Designing a minibinder against a polymerase nucleotidyl transferase domain

The target was a polymerase nucleotidyl transferase domain-containing protein from the TACK group of archaea, possibly represented here by a single domain.

Target sequence: MDEVKLFGSFARGDYAEGSDLDLVVVSRDWEGVNYVERLSLLYKLWDKPLDANFIPLTPEELAERLEASVTLKDASKYWITIYRRDRRREQ

The site combined strand residues (including Val4, Leu6, Leu21, Leu23, Phe54 and Ile80 to Tyr83), helical residues (including Phe10, Leu42 and Leu45) and loops bearing Met1, Tyr15, Trp46 and Lys48. The binder was a helical protein of 89 residues.

Starting binder sequence: SIEEIKKDKENVINKLKKAIEYAKLIRDGKIKPSELELGEDEELNQQIEILKKGKIKTKEEYDYHIMGLESIKDFRISLFELEIKMLEN

The predicted pose of the binder on its target:
Amino acid sequence: MDEVKLFGSFARGDYAEGSDLDLVVVSRDWEGVNYVERLSLLYKLWDKPLDANFIPLTPEELAERLEASVTLKDASKYWITIYRRDRRREQ
Amino acid sequence: SIEEIKKDKENVINKLKKAIEYAKLIRDGKIKPSELELGEDEELNQQIEILKKGKIKTKEEYDYHIMGLESIKDFRISLFELEIKMLEN
């Protein structure tokens, strides 16, 4: 996994009881795996009482989605990185 | 390498544990959000900044934040384990 980003009300700190966790899961390992299969894998790993909304994307798909989605573009202004692979290797 | 993944796992888990500890201390009235200090770790600093904003106020809100962080921690552990398993194939 390359990055995990938290967005939505948890990242802003303005959530209410029952708010979902909103997570972008960025990985090159998603290449060649259809979107529904990606979701199925992540939801199998998630066994917590909180609901989660996953957006599993490759780095390239994330860049494209940021162009096309007002919601995701807005989220990118404040989202929090939970995990990031060393960026020096990417440059 | 598997060793790099294990090192990343320890670092990420420790950061999340620290963020959880801080949220619990504030929830229990043992420290104020203003007493949290930013360190050298950018990712932990982001978690500290959420707490310092003062938008999380009630005990119930802190409990929900803590449950969210605990859930993220366990999820990230599962992702590390999957990543290692994929490399061993």
């Amino acid at each position: 996994m390359d990055e995990v980003k938290l967005f939505g009300s948890f990242a802003r700190g303005d959530y209410a009881e029952g708010s979902d966790l909103d997570l972008v899961v960025v990985s090159r390992d998603w290449e060649g795996v259809n979107y529904v299969e990606r979701l199925s894998l992540l939801y199998k790993l998630w066994d917590k009482p909180l609901d989660a909304n996953f957006i599993p994307l490759t780095p390239e798909e994330l860049a494209e989605r940021l162009e096309a989605s007002v919601t995701l573009k807005d989220a990118s202004k404040y989202w929090i990185t939970i995990y990031r692979r060393d960026r020096r290797r990417e440059q | 390498s598997i060793e790099e993944i294990k090192k990343d796992k320890e670092n990420v888990i420790n950061k999340l544990k620290k963020a959880i500890e801080y949220a619990k201390l504030i929830r229990d009235g043992k420290i104020k959000p203003s007493e949290l200090e930013l360190g050298e770790d950018e990712e932990l600093n982001q978690q500290i900044e959420i707490l310092k904003k003062g938008k999380i106020k009630t005990k119930e809100e802190y409990d929900y934040h803590i449950m969210g962080l605990e859930s993220i921690k366990d999820f990230r552990i599962s992702l590390f384990e999957l990543e290692i398993k994929m490399l061993e194939n």

Every structure and binding outcome below came from computation, not experiment. Each mutant was made from, and compared with, the best design so far, called the template. The first template was the starting binder, which could not be placed reliably on the target.

1. Binder Glu4 was changed to Asn and Tyr64 to His. The mutant's predicted grip on the target was tighter than before, and it became the template. His64, in helix 3, rested against target Phe10 and Tyr15, while Asn4, in helix 1, only grazed target Arg89. These contacts suggested a larger role for the histidine, but neither substitution was tested alone.

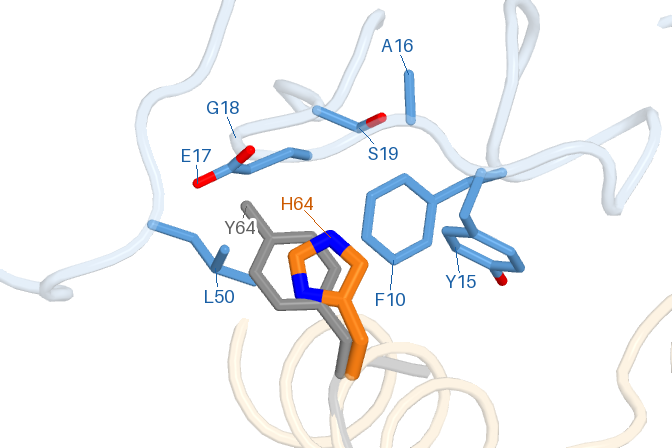
Tyr64 to His near target Phe10, Tyr15 and Leu50, with the old side chain gray, the new one orange and target residues blue. Only one of the repeated predictions is pictured each time, with dashes for its possible hydrogen bonds; some don't hold up in repeat predictions, and the text doesn't count them.

2. Binder Ile50 was changed to Asn and His64 to Asn. Predicted affinity declined from that of the template. Ile50, in helix 2, had lain against target Ala11 and Ile80, and His64 against Phe10 and Tyr15; the mutant had no dependable placement. Small polar amides probably covered these nonpolar surfaces poorly, although either substitution could have been responsible.

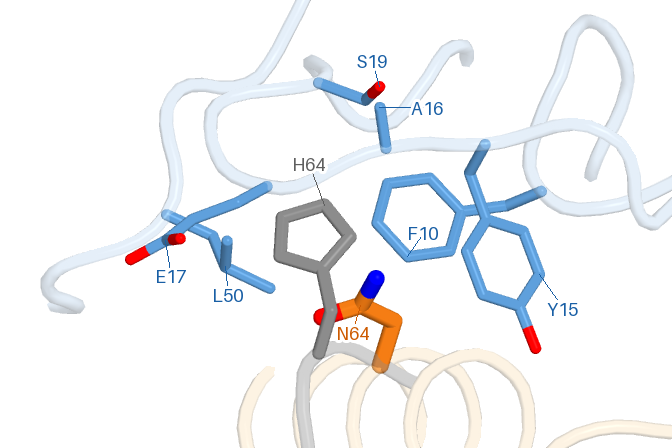
His64 to Asn, with target Phe10, Tyr15 and Leu50.

3. After Ser71 to Phe, the binder was expected to bind far more loosely. The serine, in helix 3, had fitted against target Trp46 and Lys48, and with phenylalanine no credible complex emerged. The likely explanation was that a space suited to serine could not hold a benzene ring.

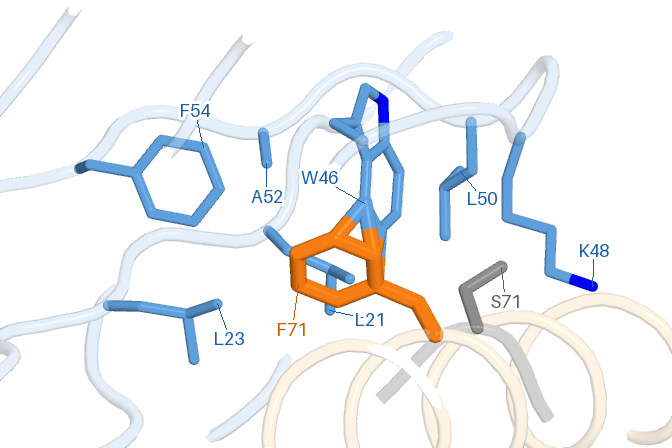
Ser71 to Phe, with target Trp46, Lys48 and their neighbors.

4. The Val12 to Lys mutant's modelled grip was about as tight as before, and the template was retained. Val12, in helix 1, had touched target Tyr83, whereas lysine found no lasting partner. Binder Asp8 and Gln46 lost hydrogen bonds, but Arg76 gained one to the backbone of target Ile82, and Ile5 and Phe75 made new nonpolar contacts. Gains and losses may have cancelled.

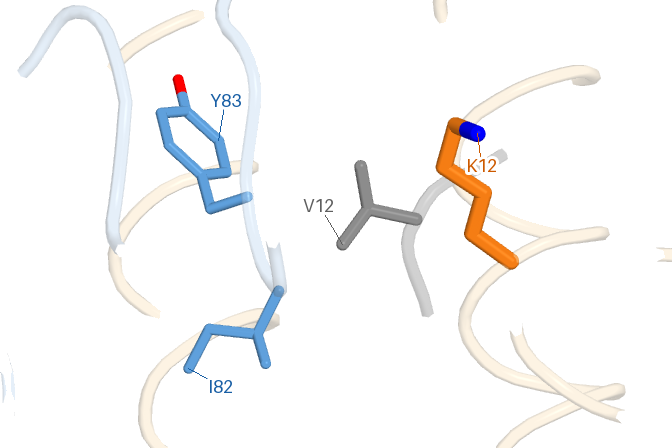
Val12 to Lys, with target Ile82 and Tyr83.

5. With binder Arg76 changed to Tyr, predicted affinity hardly departed from that of the template, which stayed in place. The arginine, in helix 3, had lain on target Val4 and Tyr83, and tyrosine reached Met1 as well. However, binder Phe75 lost touch with target Leu23, and binder Leu82 with target Leu41, perhaps offsetting the gain.

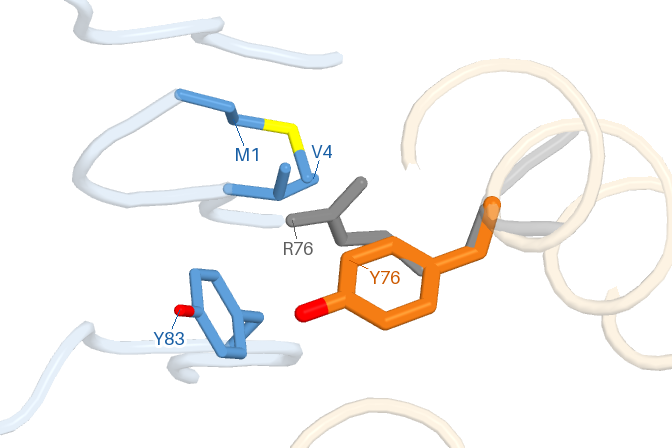
Arg76 to Tyr, with target Met1, Val4 and Tyr83.

6. After Phe75 to Tyr, the binder was predicted to bind much more loosely. Phe75, in helix 3, had occupied a hydrophobic pocket formed by target Leu23, Leu42, Leu45, Trp46 and Phe54. The mutant could not be positioned with confidence. Tyrosine adds only a hydroxyl group, which presumably lacked room or a hydrogen-bonding partner there.

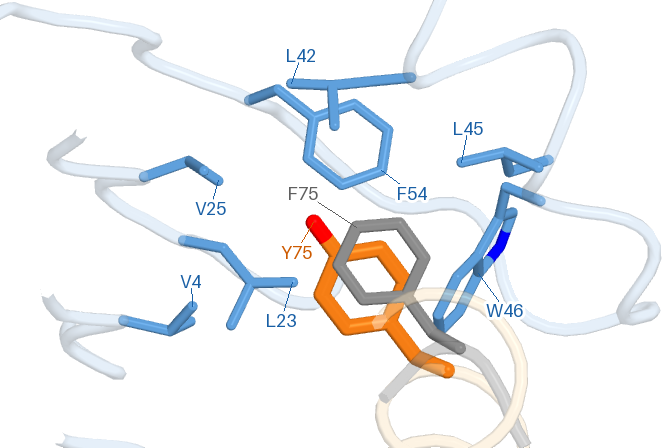
Phe75 to Tyr among target Leu23, Leu42, Leu45, Trp46 and Phe54.

7. The Gln46 to Tyr mutant's computed grip was looser than the template's. The glutamine, in binder helix 2, had leaned on target Ile80 and hydrogen-bonded to the backbone of Thr81. With tyrosine, the binder's placement became uncertain, possibly because the rigid ring was too bulky beside this strand.

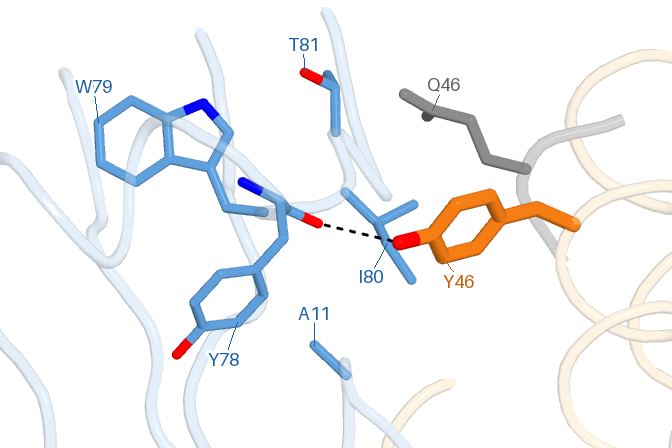
Gln46 to Tyr, with target Trp79, Ile80 and Thr81.

8. Changing binder Ile56 to Leu left predicted affinity essentially level, and the template was kept. Either isomer at this loop position touched target Tyr15, so the branching seemed unimportant. Contacts of binder His65 with target Tyr15 and of binder Phe75 with target Leu23 disappeared at little apparent cost.

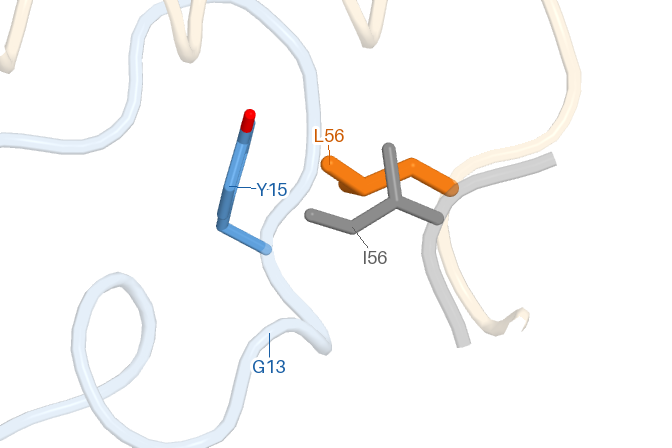
Ile56 to Leu, with target Gly13 and Tyr15.

9. After Ile72 to Ala and Glu83 to Lys, both in helix 3, the binder was expected to bind far more loosely. Ile72 had nestled against target Leu6, Leu21 and Ile82, and Glu83 had formed a salt bridge with target Arg85. The mutant yielded no trustworthy complex. Alanine may have left a cavity and lysine may have repelled the arginine, but the two effects could not be separated.

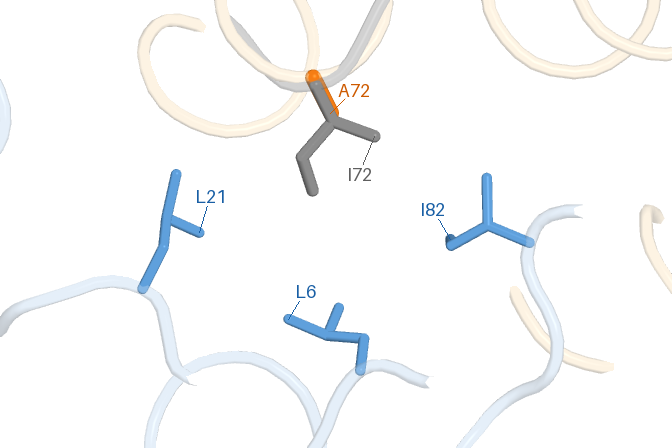
Ile72 to Ala, superimposed on the template's pose, with target Leu6, Leu21 and Ile82.

10. The Glu83 to Asp mutant's predicted grip was tighter, and it became the template. In this model, the shorter side chain exchanged the salt bridge with target Arg85 for a hydrogen bond to the backbone of target Met1. It also approached the like charge of target Asp29. The new bond may have helped, but these mixed changes did not fully explain the gain.

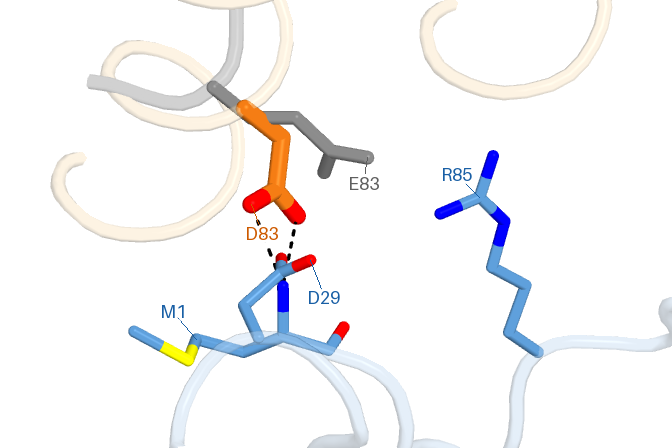
Glu83 to Asp, with target Met1, Asp29 and Arg85.

11. With binder Arg76 changed to Met, predicted affinity improved greatly, and this mutant became the template. Methionine kept the contacts with target Val4 and Tyr83 and added Met1 and Ile82, while binder Phe80 also reached Met1. A flexible, uncharged chain probably suited this nonpolar patch better than arginine did. Tyrosine, tried in an earlier template, had not reached Ile82, which suggested that shape mattered as well as removal of the charge.

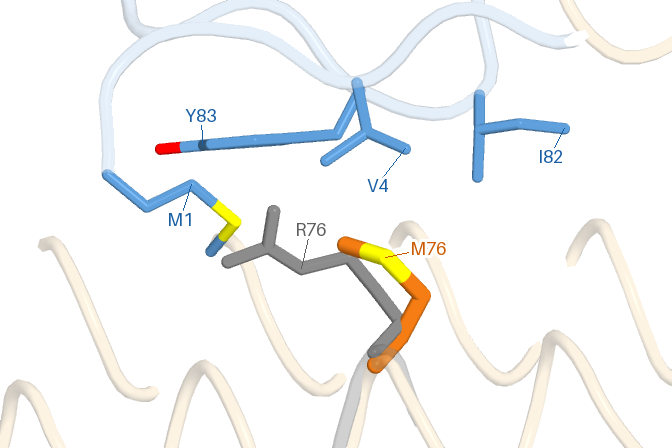
Arg76 to Met, with target Met1, Val4, Ile82 and Tyr83.

12. After Phe80 to Ile, the binder was predicted to bind more loosely. The ring, in helix 3, had spanned target Met1 and Tyr83, but isoleucine reached only Tyr83. Binder Asp8 lost its hydrogen bond to that tyrosine, Phe75 lost contact with target Leu23 and Val25, and binder Lys7 neared the like charge of target Arg89. A new contact between binder Val12 and target Ile82 apparently did not compensate.

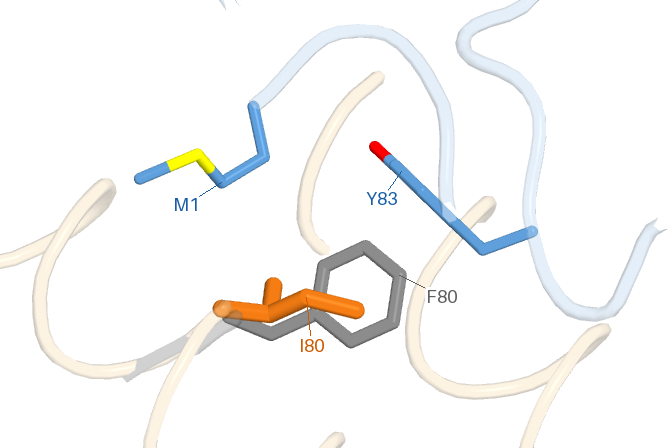
Phe80 to Ile, with target Met1 and Tyr83.

13. Binder Ile72 was changed to Met and Phe75 to Gly. The modelled grip was looser than the template's. Met72 kept the isoleucine's partners and added target Leu23, but Gly75 left the pocket almost empty, merely brushing Trp46. Binder Ser71 traded target Trp46 and Lys48 for Leu50, and Asp74 lost its salt bridge. Loss of the ring was the likelier cause, though it was not tested alone.

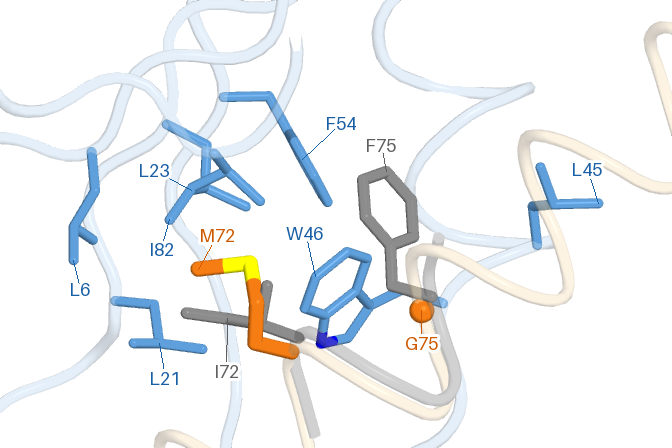
Ile72 to Met and Phe75 to Gly, with target Leu6, Leu21, Leu23, Trp46 and Phe54.

14. For binder Asp74 to Glu, predicted affinity stayed close to that of the template, which was retained. The longer acid, in helix 3, still lay against target Lys48 but no longer formed a salt bridge with it. That ion pair therefore seemed to contribute little.

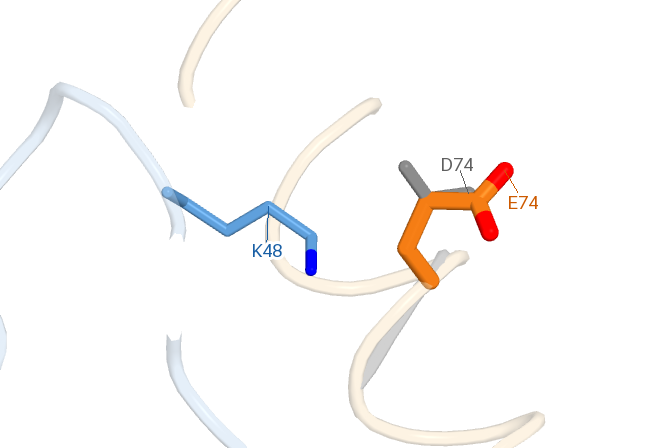
Asp74 to Glu, with target Lys48.

15. After His64 to Arg, the binder was expected to bind much as before, so the histidine stayed. Arginine preserved the contacts with target Phe10, Tyr15 and Gly18 and the hydrogen bond to the Ser19 backbone, losing only Leu50. Both side chains offer a flat group that donates hydrogen bonds, which may explain the tolerance.

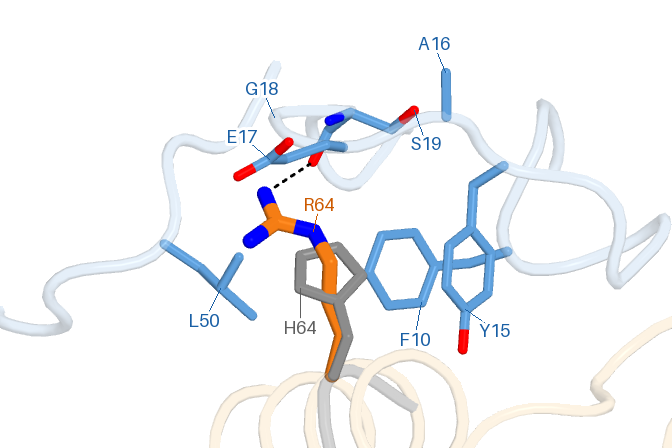
His64 to Arg, with target Phe10, Tyr15, Gly18, Ser19 and Leu50.

16. The Gln46 to Ser mutant's predicted grip was neither clearly tighter nor looser, and the template stood. Serine still touched target Ile80 but lost the hydrogen bond to Thr81, and binder His64 lost contact with target Leu50. The bond thus appeared dispensable, supporting bulk as the reason tyrosine had fared poorly here.

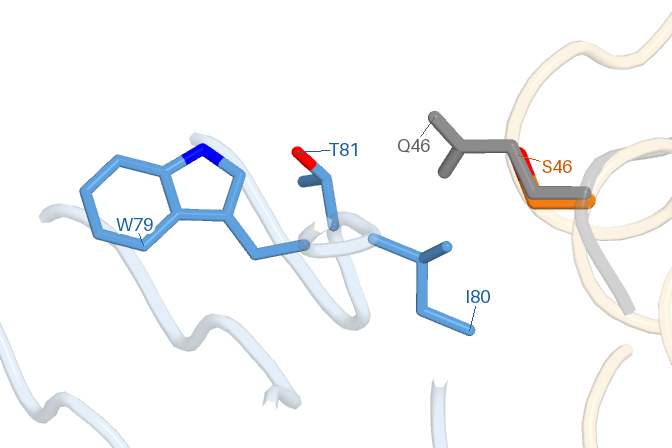
Gln46 to Ser, with target Trp79, Ile80 and Thr81.

The best design overall was mutant 11, which carried Glu4 to Asn, Tyr64 to His, Arg76 to Met and Glu83 to Asp. It was predicted to bind far better than the starting binder, with a confidently modelled interface in which binder Asp83 also paired with target Arg85.

Final binder sequence: SIENIKKDKENVINKLKKAIEYAKLIRDGKIKPSELELGEDEELNQQIEILKKGKIKTKEEYDHHIMGLESIKDFMISLFELDIKMLEN

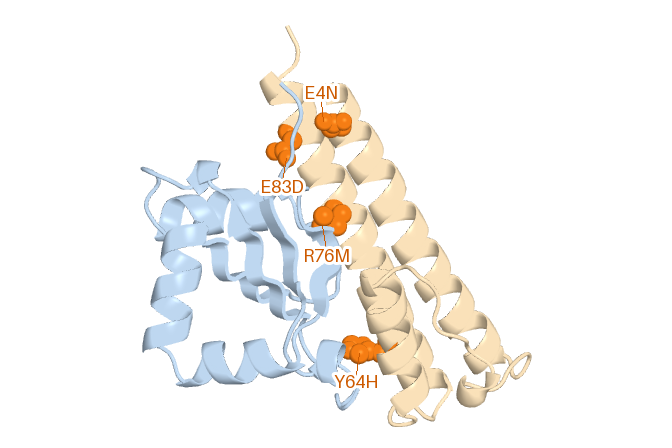
The whole final complex, with the target pale blue, the binder pale orange and side chains that differ from the start as orange spheres.

For this target, the predictions favored an interface carried mainly by binder helix 3. Its hydrophobic center was Phe75 in the pocket around target Leu23, Trp46 and Phe54, flexible Met76 over target Met1, Val4, Ile82 and Tyr83, and aromatic Phe80 across Met1 and Tyr83. Ile72 covered target Leu6 and Leu21, although its role was never isolated. Around this center, the models favored a small residue at binder position 71, histidine or arginine at 64 beside target Phe10 and Tyr15, and aspartate over glutamate at 83. Positions 12, 56 and 74 tolerated the substitutions tried, and 46 accepted glutamine or serine. The predictions argued against bulky rings at 46 and 71, a hydroxyl on the ring at 75 and isoleucine at 80. Less certainly, because they were tested only in pairs, they also disfavored asparagine at 50 or 64, alanine at 72, glycine at 75 and lysine at 83.